Biochemist: What surface does this nanobody cover on its target, a putative pterin-4-alpha-carbinolamine dehydratase from Cystobacterineae?

The target sequence is MAYDRTLLTPQELQSFLAAHPQWRHEGEMLRRTYEAPSFLAGIEFVRRLAQVAEAHDHHPDIDIRWRKVSLALSTHDAGGITFRDPKLAAEADRLFAEVGSSEGPKGA

The starting nanobody is QVKLEESGGGLVQAGGSLRLSCAASERRVIRYNMAWFRQAPGAEREFVAVISADDGSTYYADSVKGRFTISRDNAKVTVYLQMNNLKREDTAVYFCAVTLFLSGYRDEERYLYWGQGTQVTVSS

Predicted structure:
């Protein structure tokens, strides 16, 4: 199977960034920092993201600082940002929305 | 440079059928979700249908459900819109468009490349 190393054109990259303004293009990577409602919510977000990353065989750099989870995405063997990177970024955003919105009641 | 070209529009009597096609100039488009929008005279452009690149799932505007069917042929890099039981309110210019992202698929601003449009006119 030919695995997709096709780089995004500058127009495709800008279309992604315009539609996803919390993502930025820095250091030849797509980057976003999420602030979870709790440390455990952040860990759950990472756990779900890891399952998606394994299923696609495409893995982000992940940095966890208490409630802040920072992702960085690129396709190193293609030398830049490919179709795989914004696809994973969009999945990450969807997963984070699920985890942040499902936070249980306080005081349990 | 991706170009999208619609065809198959025309004049048809109410209750009739038309099939629209949109062919893409580059194979990279098979990675895109493919959609149809339409714009009636004096109206804003509105979403009609989209078909997912990932699994072929389809989504429709309520006004066309049960009457329109979107499909794609990746070998020809082409998206189709089969329009049955046409009504006068279906009169519009129909545009094909493509996007990498299904989130917000009804929002025309999510679409990167657009065709020039093909006119569909439904008469009584």

Structural biologist: It covers parts of two helices and nearby loops. With each chain numbered sequentially, not by an antibody scheme, the target offers acidic Asp4 and Glu12, basic Lys87, and nonpolar Phe16, Phe83 and Pro86. All structures and outcomes here are model predictions, so experiments could disagree.

Biochemist: The first trial is R31K+D54N. In the binder, CDR1's Arg31 pairs with target Asp4 and rests on Phe83, while CDR2's Asp54 pairs with target Lys87. Gain, loss or no change?

Structural biologist: A predicted loss, with no reliable placement of the binder. Lysine has less hydrogen-bonding reach than arginine, and asparagine lacks aspartate's charge, so either salt bridge could suffer.

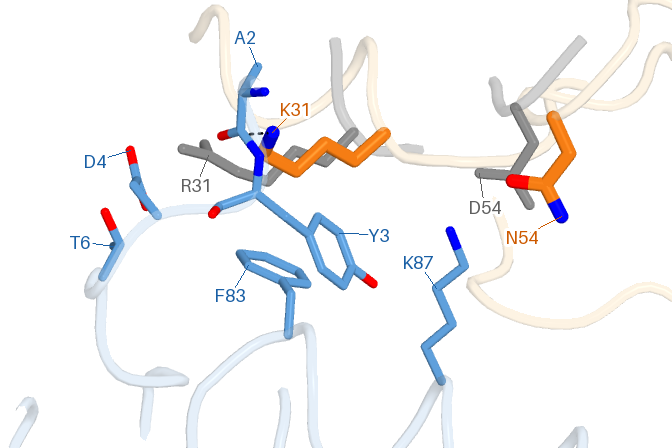
R31K+D54N near target Asp4, Phe83 and Lys87, with old side chains gray, new ones orange and target residues blue. In every panel, a dashed line is a polar contact in that particular model; some don't hold up in repeat predictions, and the text doesn't count them.

Biochemist: Binder Arg28, in CDR1, pairs with target Glu12, hydrogen-bonds to Leu7's backbone and touches Phe83. CDR3's Tyr113 grazes target Thr9, Gln11 and Glu12. Does R28K+Y113L make it stick better?

Structural biologist: No, predicted binding is worse than the start's, and the placement is uncertain. Keeping the charge at 28 does not protect this pair, though either edit could be responsible.

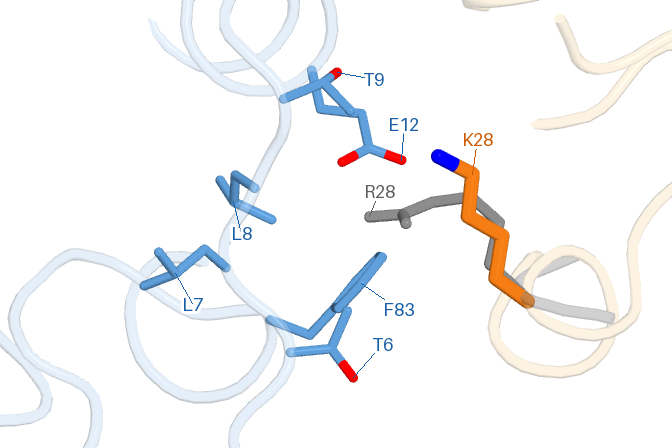
R28K overlaid on the earlier pose, near target Leu7, Glu12 and Phe83.

Biochemist: In CDR3, Arg110 lies against target Ala19, and Leu112 against target Gln11, Glu12 and Ser15. Would R110Y+L112F compromise the hold?

Structural biologist: Yes, the predicted hold weakens, and no dependable arrangement emerges. Two rigid rings may fit poorly against that helix.

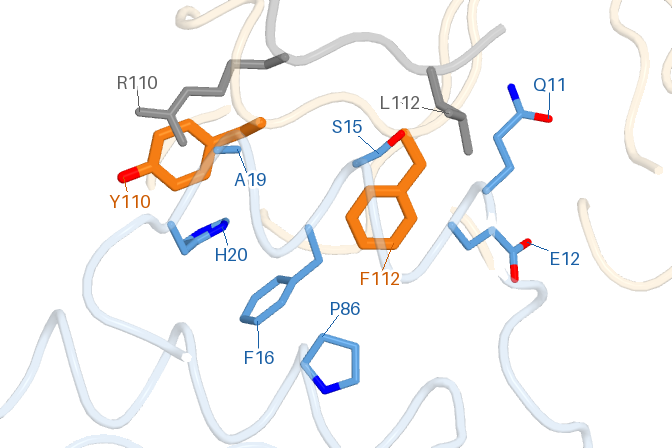
R110Y+L112F beside target Gln11, Glu12, Ser15 and Ala19.

Biochemist: R28N+L112A shortens two binder residues that both touch target Glu12. Which way, if any, does binding move?

Structural biologist: Downward in the prediction, without a trustworthy placement. Asparagine gives up charge and reach, and alanine gives up packing surface, but their effects cannot be separated.

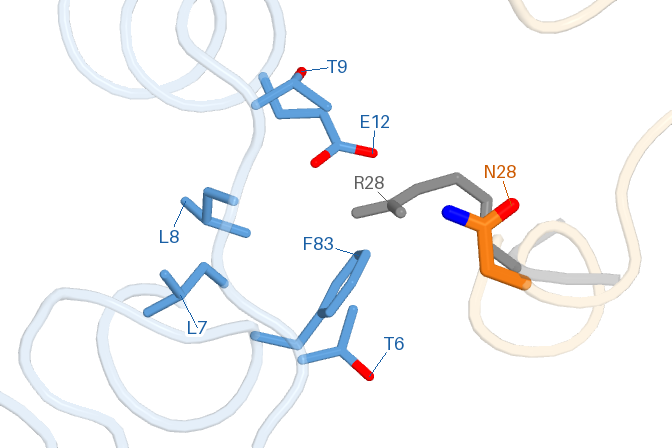
R28N overlaid on the earlier pose, near target Leu7, Glu12 and Phe83.

Biochemist: Tyr32, in CDR1, hydrogen-bonds to target Glu12 and leans on Phe83, and binder Asp54 pairs with target Lys87. Gain, loss or no change from Y32I+D54G?

Structural biologist: Essentially no predicted change, so the start remains the running best. The binder sits differently, however, with Ile32 brushing target Ala19 and Gly54 making no lasting contact. That says little about the original contacts.

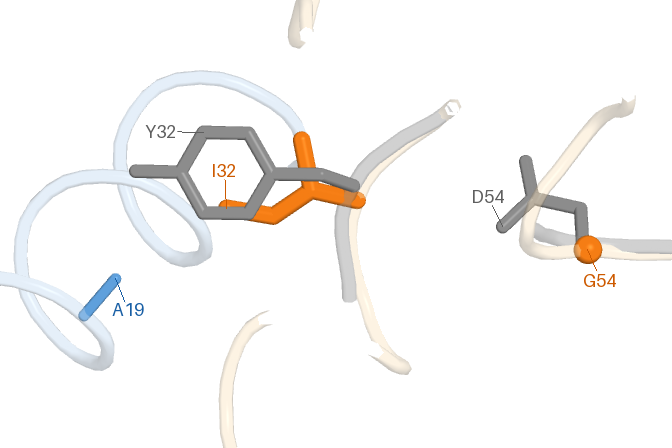
Y32I+D54G near target Ala19, with the old binder overlaid on the new pose.

Biochemist: Does Y32W alone, replacing the tyrosine against target Glu12 and Phe83, improve binding?

Structural biologist: No, it is predicted to worsen it, leaving the binder's position unresolved. The larger indole may be hard to accommodate there.

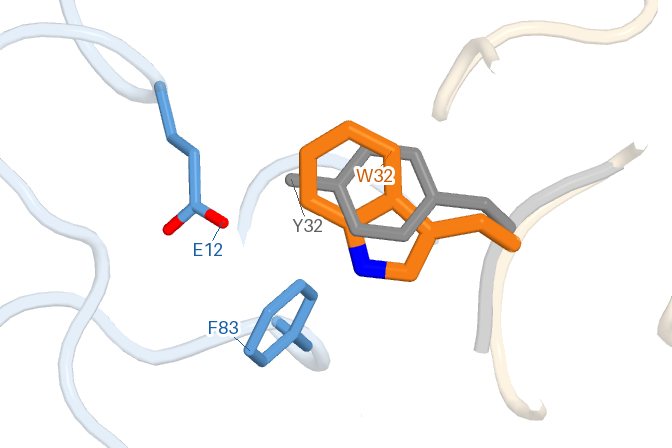
Y32W overlaid on the earlier pose, beside target Glu12 and Phe83.

Biochemist: Ser103, in CDR3, has no persistent contact with the target. Would S103E compromise the hold?

Structural biologist: Unlikely; the predicted hold tightens, and this becomes the running best. Glu103 just reaches target His20. A longer, acidic side chain could suit that histidine, though so faint a contact hardly explains the gain.

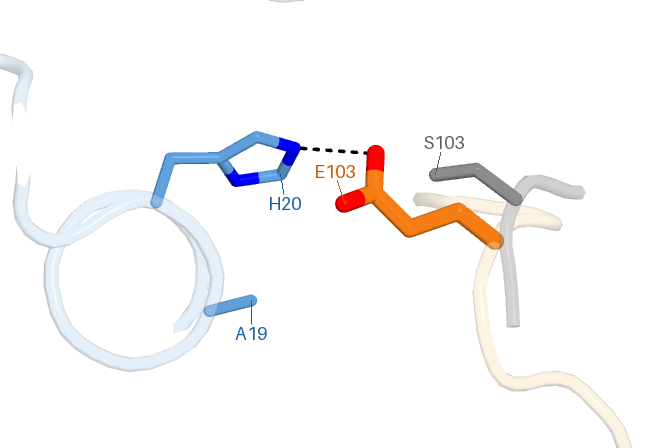
S103E beside target Ala19 and His20.

Biochemist: Binder Tyr32 still touches target Glu12 and Phe83, and binder Leu112 now touches Gln11 and Glu12. Where does Y32V+L112F move binding?

Structural biologist: Steeply downward, by prediction, with no settled placement. Phe112 has now appeared in two losing pairs, which makes its bulk suspect, but losing the ring at 32 could matter too.

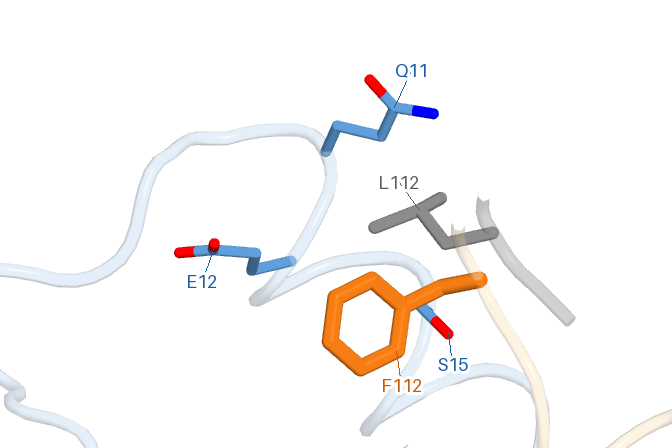
L112F beside target Gln11, Glu12 and Ser15.

Biochemist: In the running best, Arg31 pairs with target Asp4, hydrogen-bonds to Thr6 and touches Phe83. Gain, loss or no change from R31H?

Structural biologist: No real change is predicted, and the edit is not kept. His31 retains only the contact with target Phe83, suggesting that the salt bridge is dispensable.

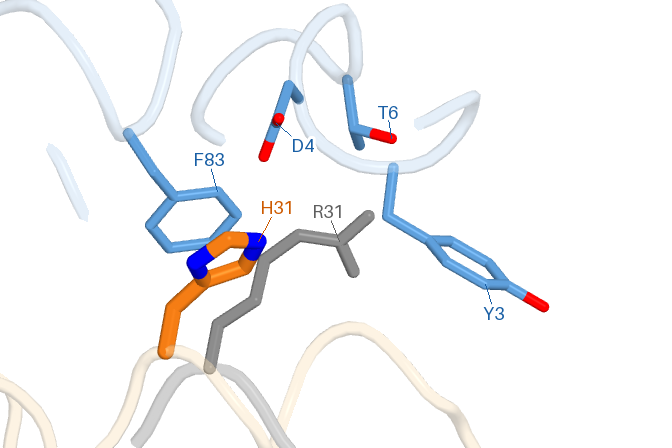
R31H near target Asp4, Thr6 and Phe83.

Biochemist: Does R28T+R110I help? It replaces the arginine reaching target Leu7, Glu12 and Phe83, and the one on target Ala19.

Structural biologist: No, predicted binding is much worse, and the binder cannot be placed reliably. Two long, charged side chains become short, branched ones, so lost reach or lost charge at either site could be the cause.

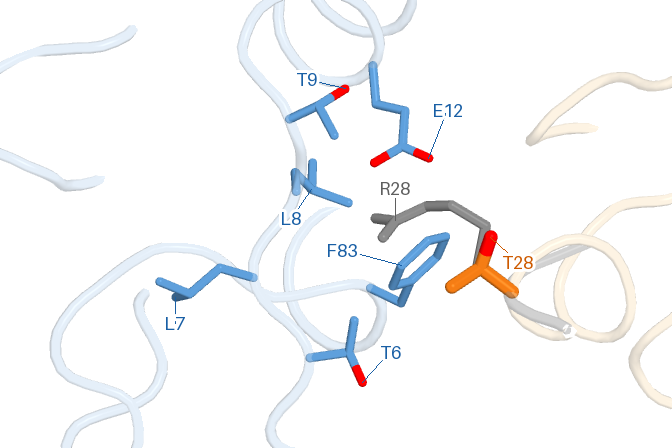
R28T overlaid on the earlier pose, near target Leu7, Glu12 and Phe83.

Biochemist: Next is R31H+F101L. Binder Arg31 touches target Asp4, Thr6 and Phe83, while CDR3's Phe101 sits against target Phe16, His20 and Pro86. Would this compromise the hold?

Structural biologist: Unlikely; the predicted hold becomes much tighter, giving a new running best. Leu101 nestles against target Phe16, Lys87 and Ala90. His31 hydrogen-bonds to target Asp4, touches Phe83, and makes a hydrogen bond involving backbone with Lys87. Binder Leu100 adds target Pro86 and Lys87, while binder Arg28 trades Leu7 and Phe83 for Thr6.

Since R31H alone changed little, F101L appears to make the difference, at least alongside His31. The smaller, more flexible leucine may let the loop settle more snugly.

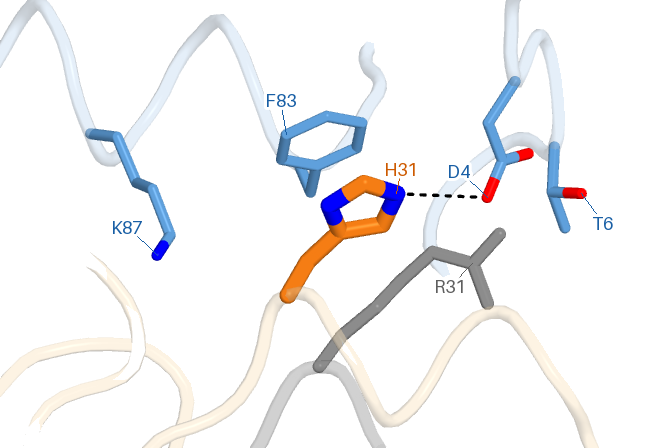
R31H near target Asp4, Thr6, Phe83 and Lys87.

Biochemist: Binder Glu103 now rests on target His20 and hydrogen-bonds to it. In what direction does E103Y move binding?

Structural biologist: Sharply downward in the model. Tyr103 goes instead to target Ala90, hydrogen-bonding to its backbone. Elsewhere, binder Leu100 loses target Lys87, and binder Tyr113 loses a hydrogen bond to Glu12. The ring seems to unsettle the interface while giving up a useful polar pairing.

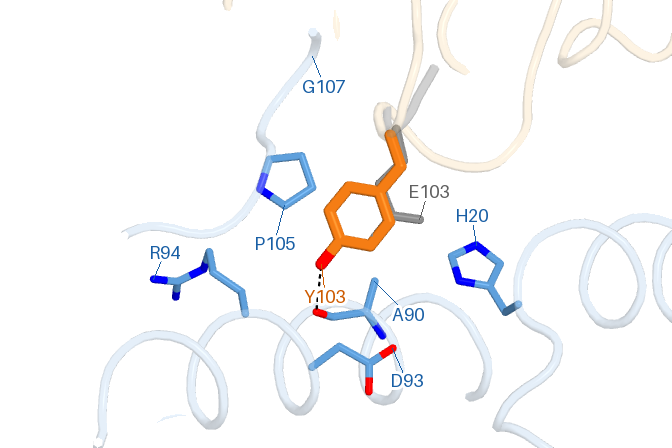
E103Y near target His20, Ala90, Asp93 and Arg94.

Biochemist: Binder Arg28 currently touches target Thr6 and pairs with Glu12. Gain, loss or no change from R28Q?

Structural biologist: No appreciable predicted change, so arginine stays. Gln28 merely skims target Thr6. The salt bridge thus looks optional in this design, a caution against blaming position 28 alone for the earlier losses.

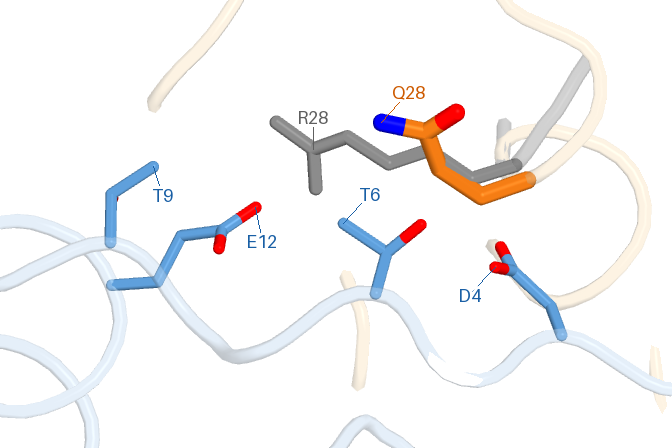
R28Q near target Thr6 and Glu12.

Biochemist: Binder His31 hydrogen-bonds with target Asp4 and Lys87, and binder Tyr113 with target Glu12. Does H31L+Y113N make it stick better?

Structural biologist: No, the prediction is weaker binding. Leu31 lies against target Tyr3, Thr6 and Phe83 without those hydrogen bonds, and Asn113 makes no lasting contact. Both binder leucines at 100 and 101 also lose a contact. Nonpolar packing at 31 apparently cannot offset the combined losses.

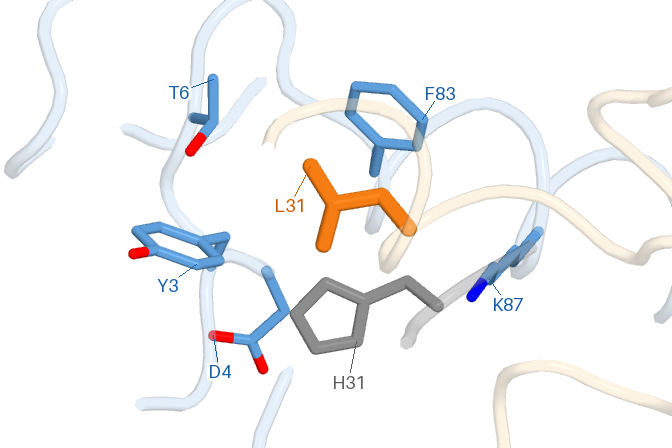
H31L among target Tyr3, Asp4, Thr6, Phe83 and Lys87.

Biochemist: Binder Tyr32 now has just its hydrogen bond to target Glu12. Would Y32R compromise the hold?

Structural biologist: Yes, it is predicted to. Arg32 forms a salt bridge with target Glu12, but binder Arg28 loses its own, and binder His31 and Leu100 lose their contacts with target Lys87. The arginines may compete for one carboxylate and shift the binder, so a new salt bridge need not be a net gain.

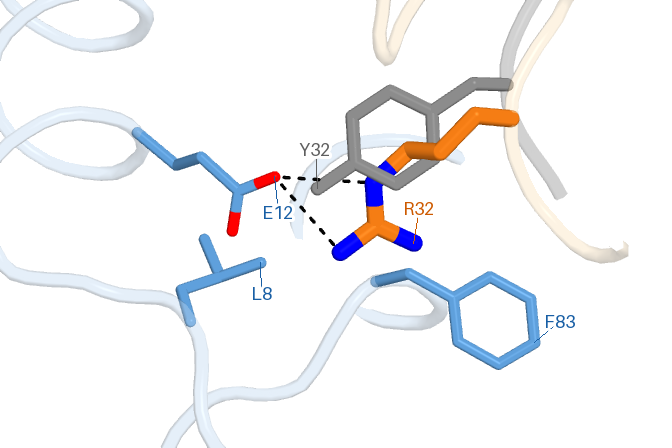
Y32R near target Leu8, Glu12 and Phe83.

Biochemist: D54K+E103R reverses the binder charges facing target Lys87 and His20. Which way does binding go?

Structural biologist: Far downward in the prediction, and the binder adopts another orientation. Lys54 finds no stable partner, and Arg103 pairs with target Glu12. Repulsion from target Lys87 and loss of the His20 pairing are both plausible causes.

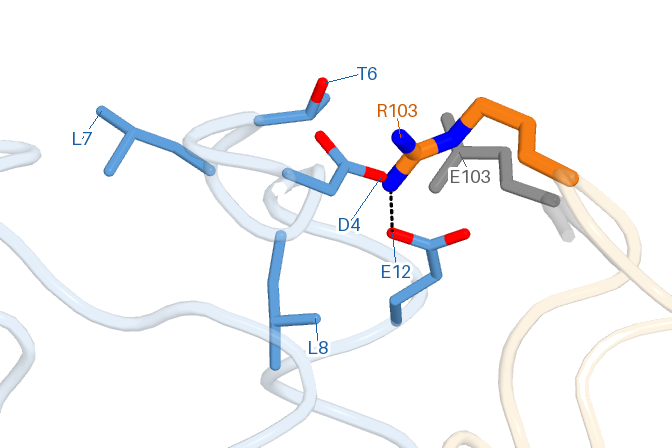
E103R near target Leu8 and Glu12, with the old binder overlaid on the new pose.

Biochemist: R28M+D54Y removes the binder's salt bridges to target Glu12 and Lys87. Gain, loss or no change?

Structural biologist: A large predicted loss, with no credible placement. Because glutamine was tolerated at 28, I suspect the bulky, uncharged Tyr54 more, though methionine is not cleared.

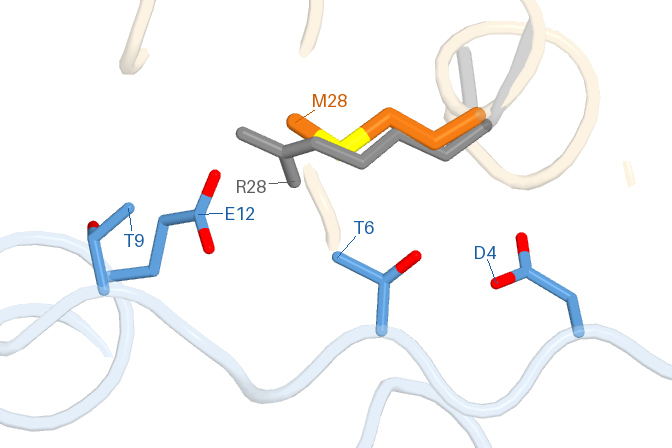
R28M overlaid on the earlier pose, near target Thr6 and Glu12.

Biochemist: Binder Tyr32 hydrogen-bonds to target Glu12, and binder Leu112 lies against Gln11 and Glu12. Does Y32F+L112V make it stick better?

Structural biologist: Yes, predicted binding improves, and this becomes the running best. Phe32 rests on target Glu12 without the hydrogen bond. Val112 keeps both contacts and adds a hydrogen bond involving backbone with target Gln11. Binder Tyr113 gains one to Thr9, and binder Arg110 touches Ala19 again. Slightly smaller side chains may allow a closer approach to the helix, but neither edit can be credited alone.

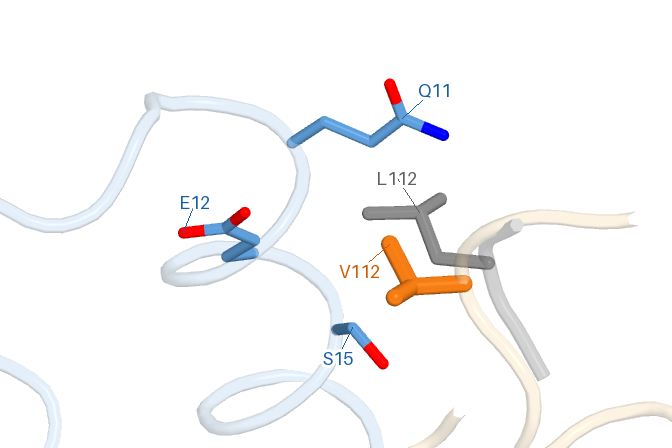
L112V beside target Gln11, Glu12 and Ser15.

Biochemist: Which design comes out best overall?

Structural biologist: That one, carrying R31H+Y32F+F101L+S103E+L112V. It is predicted to bind far better than the start, with a well-defined modelled interface.

Its sequence is QVKLEESGGGLVQAGGSLRLSCAASERRVIHFNMAWFRQAPGAEREFVAVISADDGSTYYADSVKGRFTISRDNAKVTVYLQMNNLKREDTAVYFCAVTLLLEGYRDEERYVYWGQGTQVTVSS

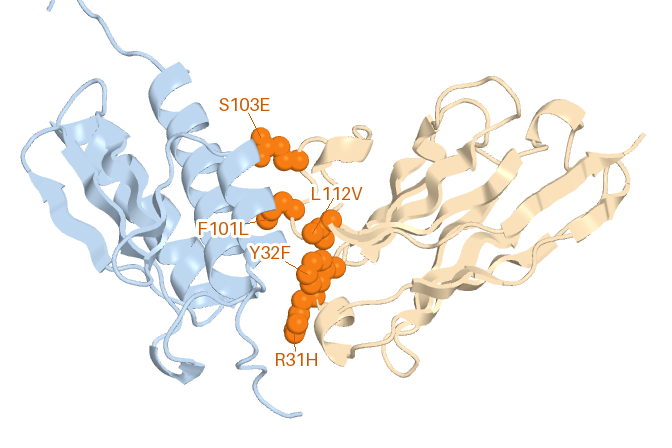
The final complex, with the target pale blue, the binder pale orange and side chains differing from the start as orange spheres.

Biochemist: So what does this target want from a binder?

Structural biologist: The predictions favor leucines at binder positions 100 and 101, covering target Phe16, Phe83, Pro86, Lys87 and Ala90. Around them, they favor glutamate at 103 for target His20 and, with Leu101 present, histidine at 31 for target Asp4 and Phe83. Aspartate at 54 complements target Lys87, although no trial isolates it.

Along the target's Gln11 to Ala19 stretch, the favored combination is phenylalanine at 32 and compact valine at 112, with Tyr113 supplying hydrogen bonds and Arg110 lying on target Ala19. Binder position 28 accepts arginine or glutamine in the design where they are compared.

The predictions argue against tryptophan or arginine at 32 and tyrosine at 103. Less certainly, since these come in pairs, they also argue against phenylalanine at 112 and against positive charges at 54 and 103.